# Nanobody mutants against a Verrucomicrobiota Hpt domain-containing protein

The target was an Hpt domain-containing protein from Verrucomicrobiota.

Target sequence: MSTDTPIDPEAIENLRALNPDDDDAFLKDIIGIFLEDTPQRIAELKQCLVSYDQPKFTRAAHSIKGSASNLGASLVRSVAEQIEHQSRNSGLGEMEPFIQKLESEFAVAKAELDRIAGL

Starting nanobody, numbered sequentially along the chain: EVQLVESGGGLVQAGGSLRLSCAASGFTFGRYNMDWYRQAPGKQRVVVASITLNGKPYYSNSVKGRFTISRDNAKNTVYLQMNSLKPEDTAVYYCAADAIFGFGWDKYYWGQGTQVTVSS

Folding the sequences together gives this model.
């Protein structure tokens, strides 16, 4: 039921509550940062597979997890968490399907966040 | 310039407590997630606690229930309250700012670290 939405509405309301009289300016800033930064971090994940840079890969996954959590992008957060844990514990093998899943979930989250931010 | 300055480390007996502080400057603190990492001798630096910009905490399994991360956005400070300390908690503890905005896609900003030593 609640896990069917790409963006948890409670997370959005919690961000609004931090700056309640700003016409969603803070919320829109955080959405904008997530939408701009996440593709760059995904590119970093892919580059780290080429360069075999496990610590940087794990940090990039951690960063995506944190920013997705801010916005209630629960499926993005869940995939990023899996990537973070698996890369930390087992190395960088077979990461391409997880990265593809992350890209897919980000596209879904982006569509809903564009609606929430009013484009 | 971004600065993260840790304090509060030291020597403590097993079972004891410490509170680490990290004073931040040079960026808009309330727009960033903040992390505590630790690095034991000869090991990789690993995250132990994180706090989102809206105050939601996350913990590694090794510290869950014993450590508490918090932030005070008015003071640009993140804290790590460490209770029930064990010898395996001995490490250099680092504050980190997740460089989401304005710093590039592969940057974490790190403090200098503060040593925590837990003796049995």
């Amino acid at each position: 039921m609640s896990t069917d939405t790409p963006i948890d509405p409670e997370a959005i309301e919690n961000l609004r509550a931090l700056n309640p009289d700003d016409d969603d300016a803070f919320l829109k800033d955080i959405i904008g940062i997530f939408l701009e930064d996440t593709p760059q971090r995904i590119a970093e994940l892919k580059q780290c597979l080429v360069s075999y840079d496990q610590p940087k890969f794990t940090r990039a996954a951690h960063s995506i997890k944190g920013s997705a959590s801010n916005l209630g992008a629960s499926l993005v957060r869940s995939v990023a968490e899996q990537i973070e844990h698996q890369s930390r514990n087992s190395g960088l093998g077979e990461m391409e399907p997880f990265i593809q899943k992350l890209e897919s979930e980000f596209a879904v989250a982006k569509a809903e966040l564009d609606r929430i931010a009013g484009l | 310039e971004v600065q993260l300055v840790e304090s509060g480390g030291g020597l403590v007996q097993a079972g004891g407590s410490l509170r680490l502080s990290c004073a931040a400057s040079g960026f808009t603190f309330g727009r960033y997630n903040m992390d505590w990492y630790r690095q034991a001798p000869g090991k990789q630096r690993v995250v132990v606690a994180s706090i989102t910009l809206n105050g939601k905490p996350y913990y590694s399994n090794s510290v869950k229930g014993r450590f508490t991360i918090s932030r005070d956005n008015a003071k640009n400070t993140v804290y790590l309250q460490m209770n029930s300390l064990k010898p395996e908690d001995t490490a250099v503890y680092y504050c980190a700012a997740d460089a989401i905005f304005g710093f590039g896609w592969d940057k974490y900003y790190w403090g200098q670290g503060t040593q925590v030593t837990v003796s049995s």

All structures and effects on binding were computed, and none was tested by experiment.

## N33→T

The first mutant, N33→T in CDR1, ranked lower than the starting design, which remained the incumbent. The binder's N33 had hydrogen-bonded to target N70 and the backbone of target G66. Threonine may have been too short to reach them, but the mutant could not be placed reliably.

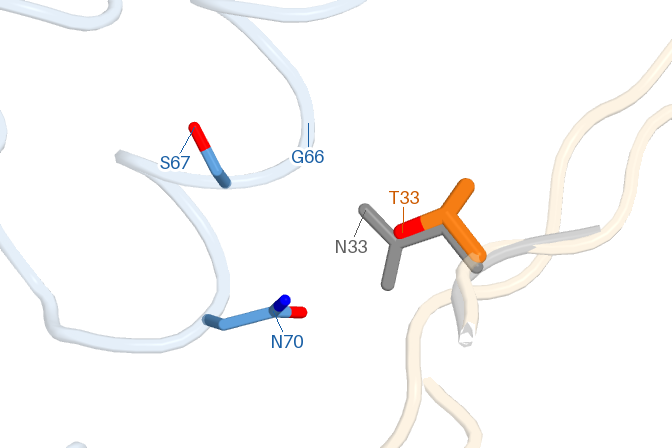
N33→T is overlaid on the earlier pose, with the old side chain in gray, the new one in orange and target G66, S67 and N70 in blue. Dashes in these pictures mark polar contacts in a single prediction; the text follows the consensus of the predictions, so the two can differ.

## D106→Y

Predicted binding was weaker with D106→Y in CDR3. The aspartate had formed a salt bridge with target K56 while lying near the like-charged target E44. Losing the attraction perhaps outweighed relieving the repulsion, although the mutant's pose was too uncertain to tell.

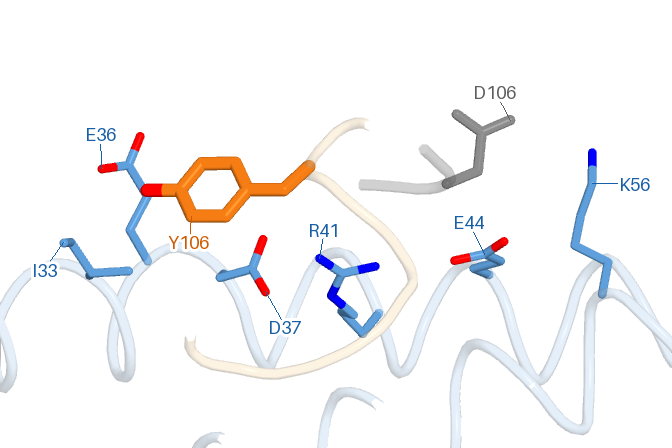
D106→Y is laid onto the earlier pose near target D37, R41, E44 and K56.

## N33→H

The CDR1 change N33→H also ranked lower, and it gave no trustworthy pose. Histidine can form hydrogen bonds, but its ring may not have matched the way the asparagine amide met target G66 and N70.

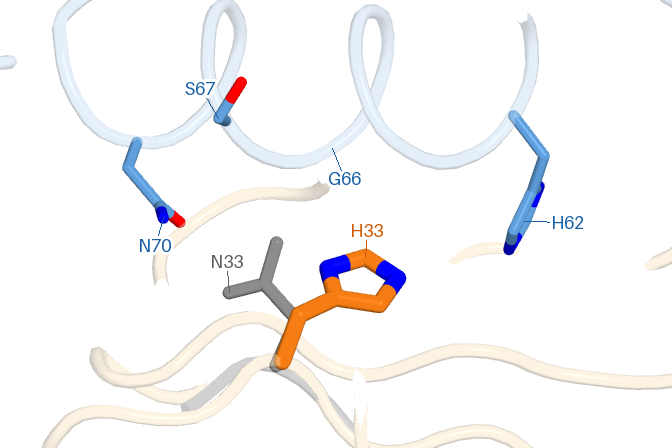
N33→H is superimposed on the earlier pose beside target H62, G66, S67 and N70.

## S50→N

With S50→N in CDR2, the design fell below the incumbent. The serine had hydrogen-bonded to target H62. The mutant's position on the target was unresolved, so the contacts offered no explanation.

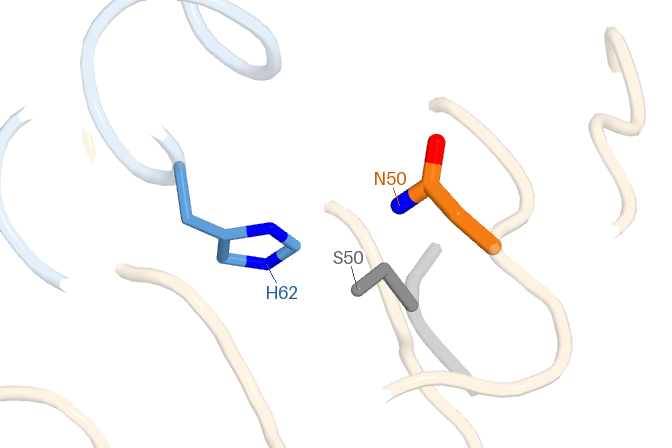
S50→N is shown with target H62.

## G30→L and Y58→D

Combining G30→L in CDR1 with Y58→D in CDR2 made predicted binding far stronger, and this mutant became the incumbent. Binder Y58 had packed against target S69 and hydrogen-bonded to it. D58 instead formed a salt bridge with target K65, despite the nearby negative charge of target E81. Binder G30 had only grazed target F26, and L30 extended that light contact to target L18 and N19.

Elsewhere, binder N54 came to rest on target N14, while binder L53 lost its packing against target F26. The salt bridge was a plausible contributor, but neither change was tried alone, so neither could be given the credit.

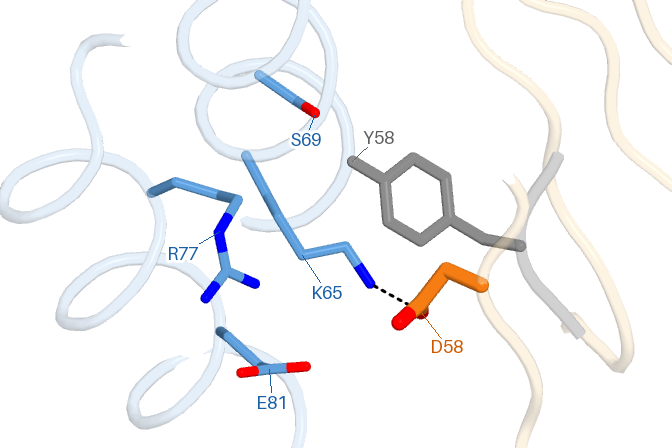
Y58→D is shown among target K65, S69, R77 and E81.

## T52→N

T52→N in CDR2 ranked higher and was carried forward. The threonine had merely brushed target G66, S69 and N70, whereas the asparagine hydrogen-bonded to S69. Its polar atoms extend farther from the backbone, which probably brought that partner within reach.

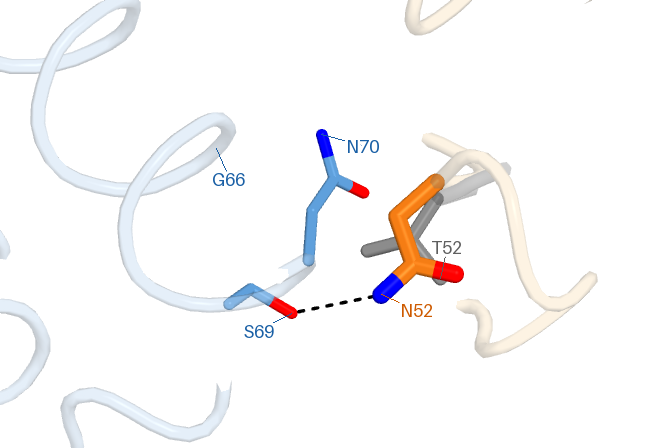
T52→N appears beside target G66, S69 and N70.

## Y108→T

The ranking hardly moved with Y108→T in CDR3, and the incumbent kept its tyrosine. That residue had packed against target R59 and hydrogen-bonded to the R59 backbone and target S63. Threonine made no lasting contact, yet at no evident cost. A residue can look well engaged in a model and still be dispensable.

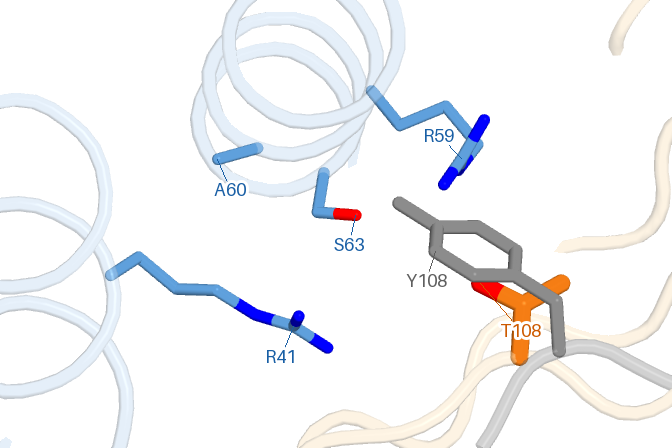
Y108→T is shown with target R41, R59, A60 and S63.

## L53→T

Predicted binding became far weaker with L53→T in CDR2. The leucine had packed against target L15, I30 and N70. Threonine kept the backbone hydrogen bond to N70 and bonded to it through the side chain too, but lost the packing. Binder N52 also gained contacts with target N70, as did binder F101 with target I30. These additions apparently could not replace a leucine covering a hydrophobic patch.

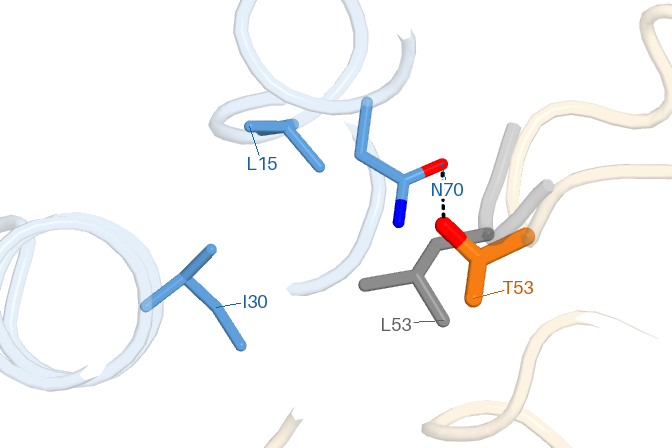
L53→T is pictured against target L15, I30 and N70.

## D98→T

The CDR3 mutant D98→T ranked far lower. The aspartate had hydrogen-bonded to target S63 and packed against it, while threonine scarcely reached it. Binder L53 also lost its packing on target I30. A carboxylate is a good acceptor for a serine hydroxyl, and this pairing may have helped seat the wider interface.

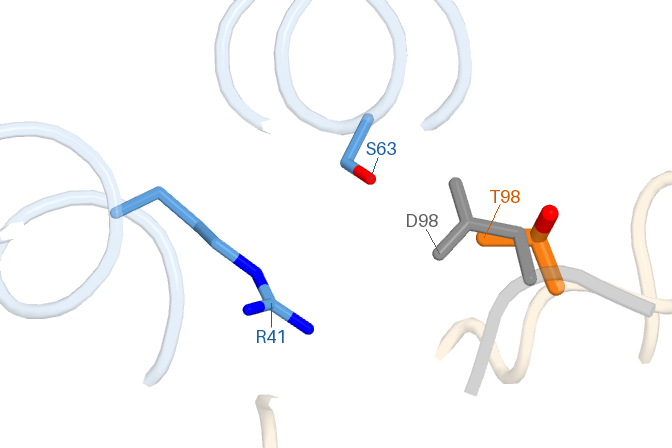
D98→T is shown near target R41 and S63.

## D35→L

D35→L in CDR1 left predicted binding far weaker. The aspartate had rested against target H62 and hydrogen-bonded to it. Leucine has a similar branched shape but no polar side-chain atoms, which suggested that the polar interaction mattered. No dependable pose emerged to check this.

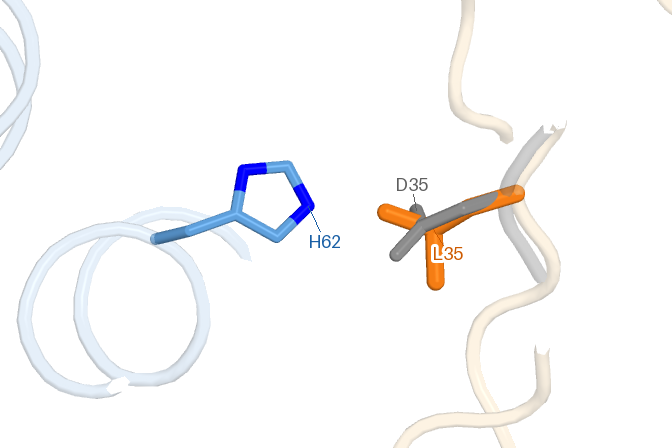
D35→L is overlaid on the earlier pose next to target H62.

## D35→Q

At the same position, D35→Q also ranked far below the incumbent. Glutamine held no steady contact with target H62 or its neighbors, and the pose shifted. Binder N33 lost its hydrogen bond to target G66, the binder's framework residue V47 left target H62, and binder D58 lost its salt bridge to target K65. New contacts from binder L30, R31 and N52 did not make up the difference. Taken with the leucine result, this suggested that the site needed aspartate's charge, its short polar side chain, or both.

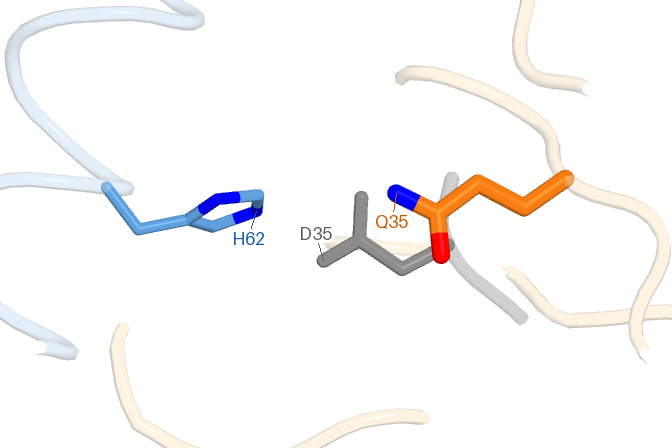
D35→Q is shown with target H62.

## S50→F

Predicted binding was about the same with S50→F in CDR2, so the serine stayed. Phenylalanine traded the hydrogen bond to target H62 for packing against target H62 and G66, perhaps an even exchange. Since this large ring was tolerated, bulk alone seemed unlikely to explain the asparagine result, although that came from an earlier incumbent.

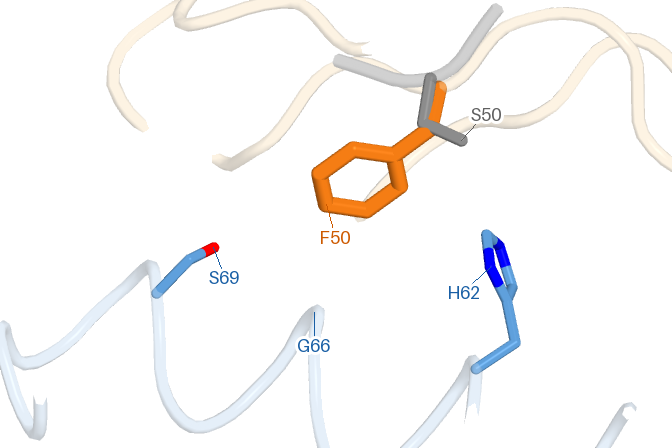
S50→F appears alongside target H62, G66 and S69.

## N54→G

N54→G in CDR2 ranked higher and became the incumbent. The asparagine had only skimmed target A11, N14, L15, L18 and N70, and glycine was similarly peripheral. The clearer differences lay elsewhere. Binder N52 packed against target N70, binder I100 met target I30, and the backbone of binder F101 hydrogen-bonded to target R41. Meanwhile, binder V47 and F101 lost their packing on target H62 and I33, respectively. Glycine permits unusual backbone angles and may have let the loop settle more comfortably.

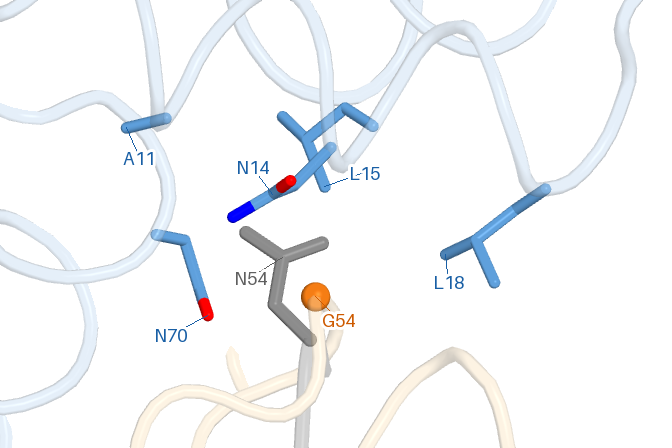
N54→G is shown among target A11, N14, L15, L18 and N70.

## N52→R

The CDR2 change N52→R made predicted binding far weaker. Asparagine had hydrogen-bonded to the side chain and backbone of target S69 while packing against target N70. Arginine lay against S69 but kept only the bond to its backbone.

Although binder R31 and V47 gained packing, binder D58 lost a salt bridge to target R77, and the recently gained contacts of binder I100 and F101 disappeared. Asparagine seemed to fit a space that threonine underused and arginine overran.

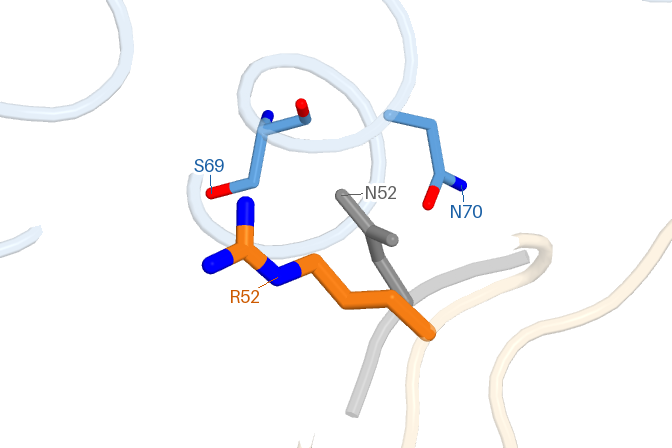
N52→R is pictured beside target S69 and N70.

## F101→G

F101→G in CDR3 ranked roughly level with the incumbent and was not kept. Phenylalanine had hydrogen-bonded to target R41 through its backbone, whereas glycine made only glancing contact. Binder V47 and S50 regained contacts with target H62, while binder N52 lost packing on target N70 and binder G104 lost a backbone bond to target E44. The gains and losses may have balanced, and the ring itself appeared to contribute little.

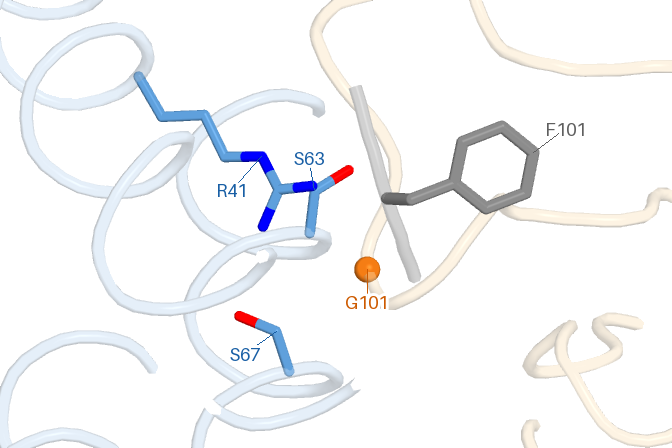
F101→G is shown near target R41, S63 and S67, with the old binder laid onto the new pose.

## F103→V

Predicted binding was stronger with F103→V in CDR3, and the change was carried forward. Phenylalanine had packed only against target Q40, while valine lay against target Q40, R41 and E44. Even charged residues offer nonpolar carbons along their side chains, and the compact valine probably nestled among these more easily than the ring had.

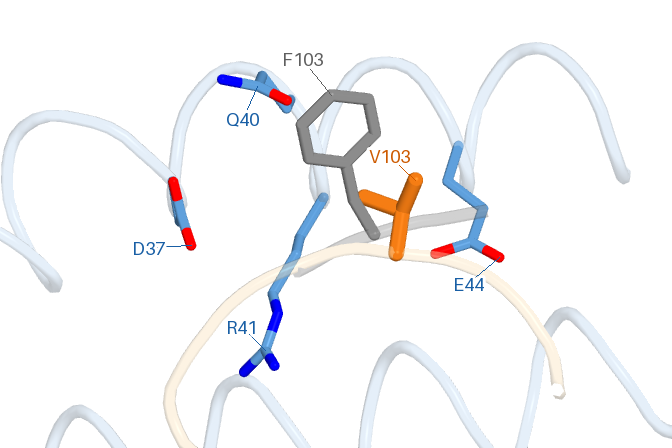
F103→V is shown against target D37, Q40, R41 and E44.

## N33→Y

N33→Y in CDR1 ranked far lower. Tyrosine packed against target G66 but gave up the hydrogen bonds to the G66 backbone and target N70. In CDR3, binder F101, G102 and V103 all lost contacts with target R41, possibly because the large ring propped the surfaces apart. With threonine and histidine also ranking lower, the position appeared to depend on asparagine's size and bonding geometry.

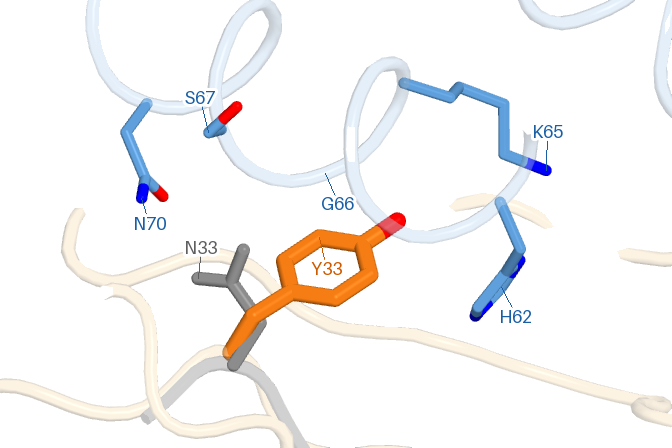
N33→Y appears with target H62, K65, G66, S67 and N70.

## W105→Y and Y108→E

Together, the CDR3 changes W105→Y and Y108→E gave far weaker predicted binding, and the incumbent stood. The tryptophan had packed against target P55, K56 and R59, but tyrosine found no stable contact. At binder position 108, a salt bridge to target R59 replaced packing against it. Binder D98 also lost packing on target S63, and the backbones of binder F101 and G102 released target R41.

The earlier tolerance of Y108→T made the loss of tryptophan's broad ring a reasonable suspect. However, glutamate could have carried its own cost, and this mutant did not separate the effects.

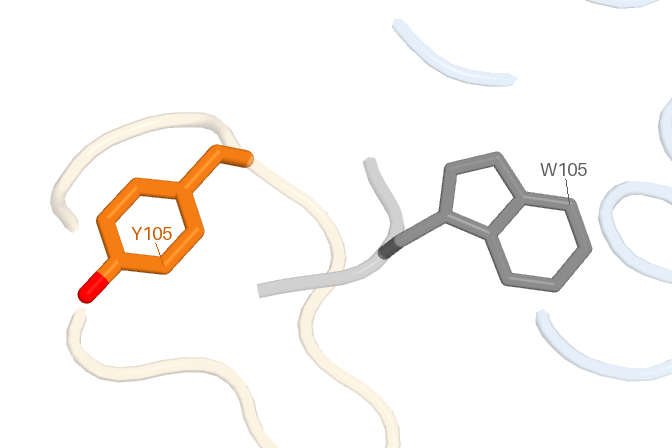
W105→Y is shown with the old binder laid onto the new pose and no target residue near enough to draw.

## The final design and what the predictions favored

The best design overall was the incumbent established by F103→V. It carried G30→L, T52→N, N54→G, Y58→D and F103→V, ranked far higher than the start, and had a confidently predicted interface.

Final sequence: EVQLVESGGGLVQAGGSLRLSCAASGFTFLRYNMDWYRQAPGKQRVVVASINLGGKPDYSNSVKGRFTISRDNAKNTVYLQMNSLKPEDTAVYYCAADAIFGVGWDKYYWGQGTQVTVSS

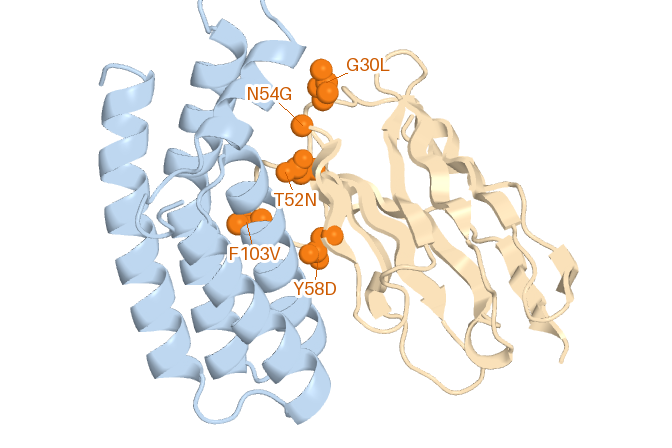
The final complex is shown with the target in pale blue, the binder in pale orange and the side chains that differ from the start as orange spheres.

Along the target's helical stretch from H62 to N70, the predictions favored short, closely matched polar side chains. Binder D35 paired with target H62, binder D98 with target S63, binder N33 with target G66 and N70, and binder N52 with target S69. Nearby, they favored a hydrophobic leucine at binder position 53, against target I30, followed by glycine at 54. Binder D58, facing target K65 and R77, and binder L30, on target F26, were supported only as a pair.

In CDR3, they favored a compact V103 against target Q40, R41 and E44, in a loop whose backbone hydrogen-bonded to target D37, R41 and E44. Binder W105 covered target P55, K56 and R59 and seemed worth keeping, though it was never changed alone. Aspartate was preferred to tyrosine at binder position 106, while positions 50, 101 and 108 each tolerated a substitution.

The predictions disfavored replacing the binder's D35, D98 or N33, placing a long cationic side chain at position 52, and trading the hydrophobic packing of L53 for extra hydrogen bonding.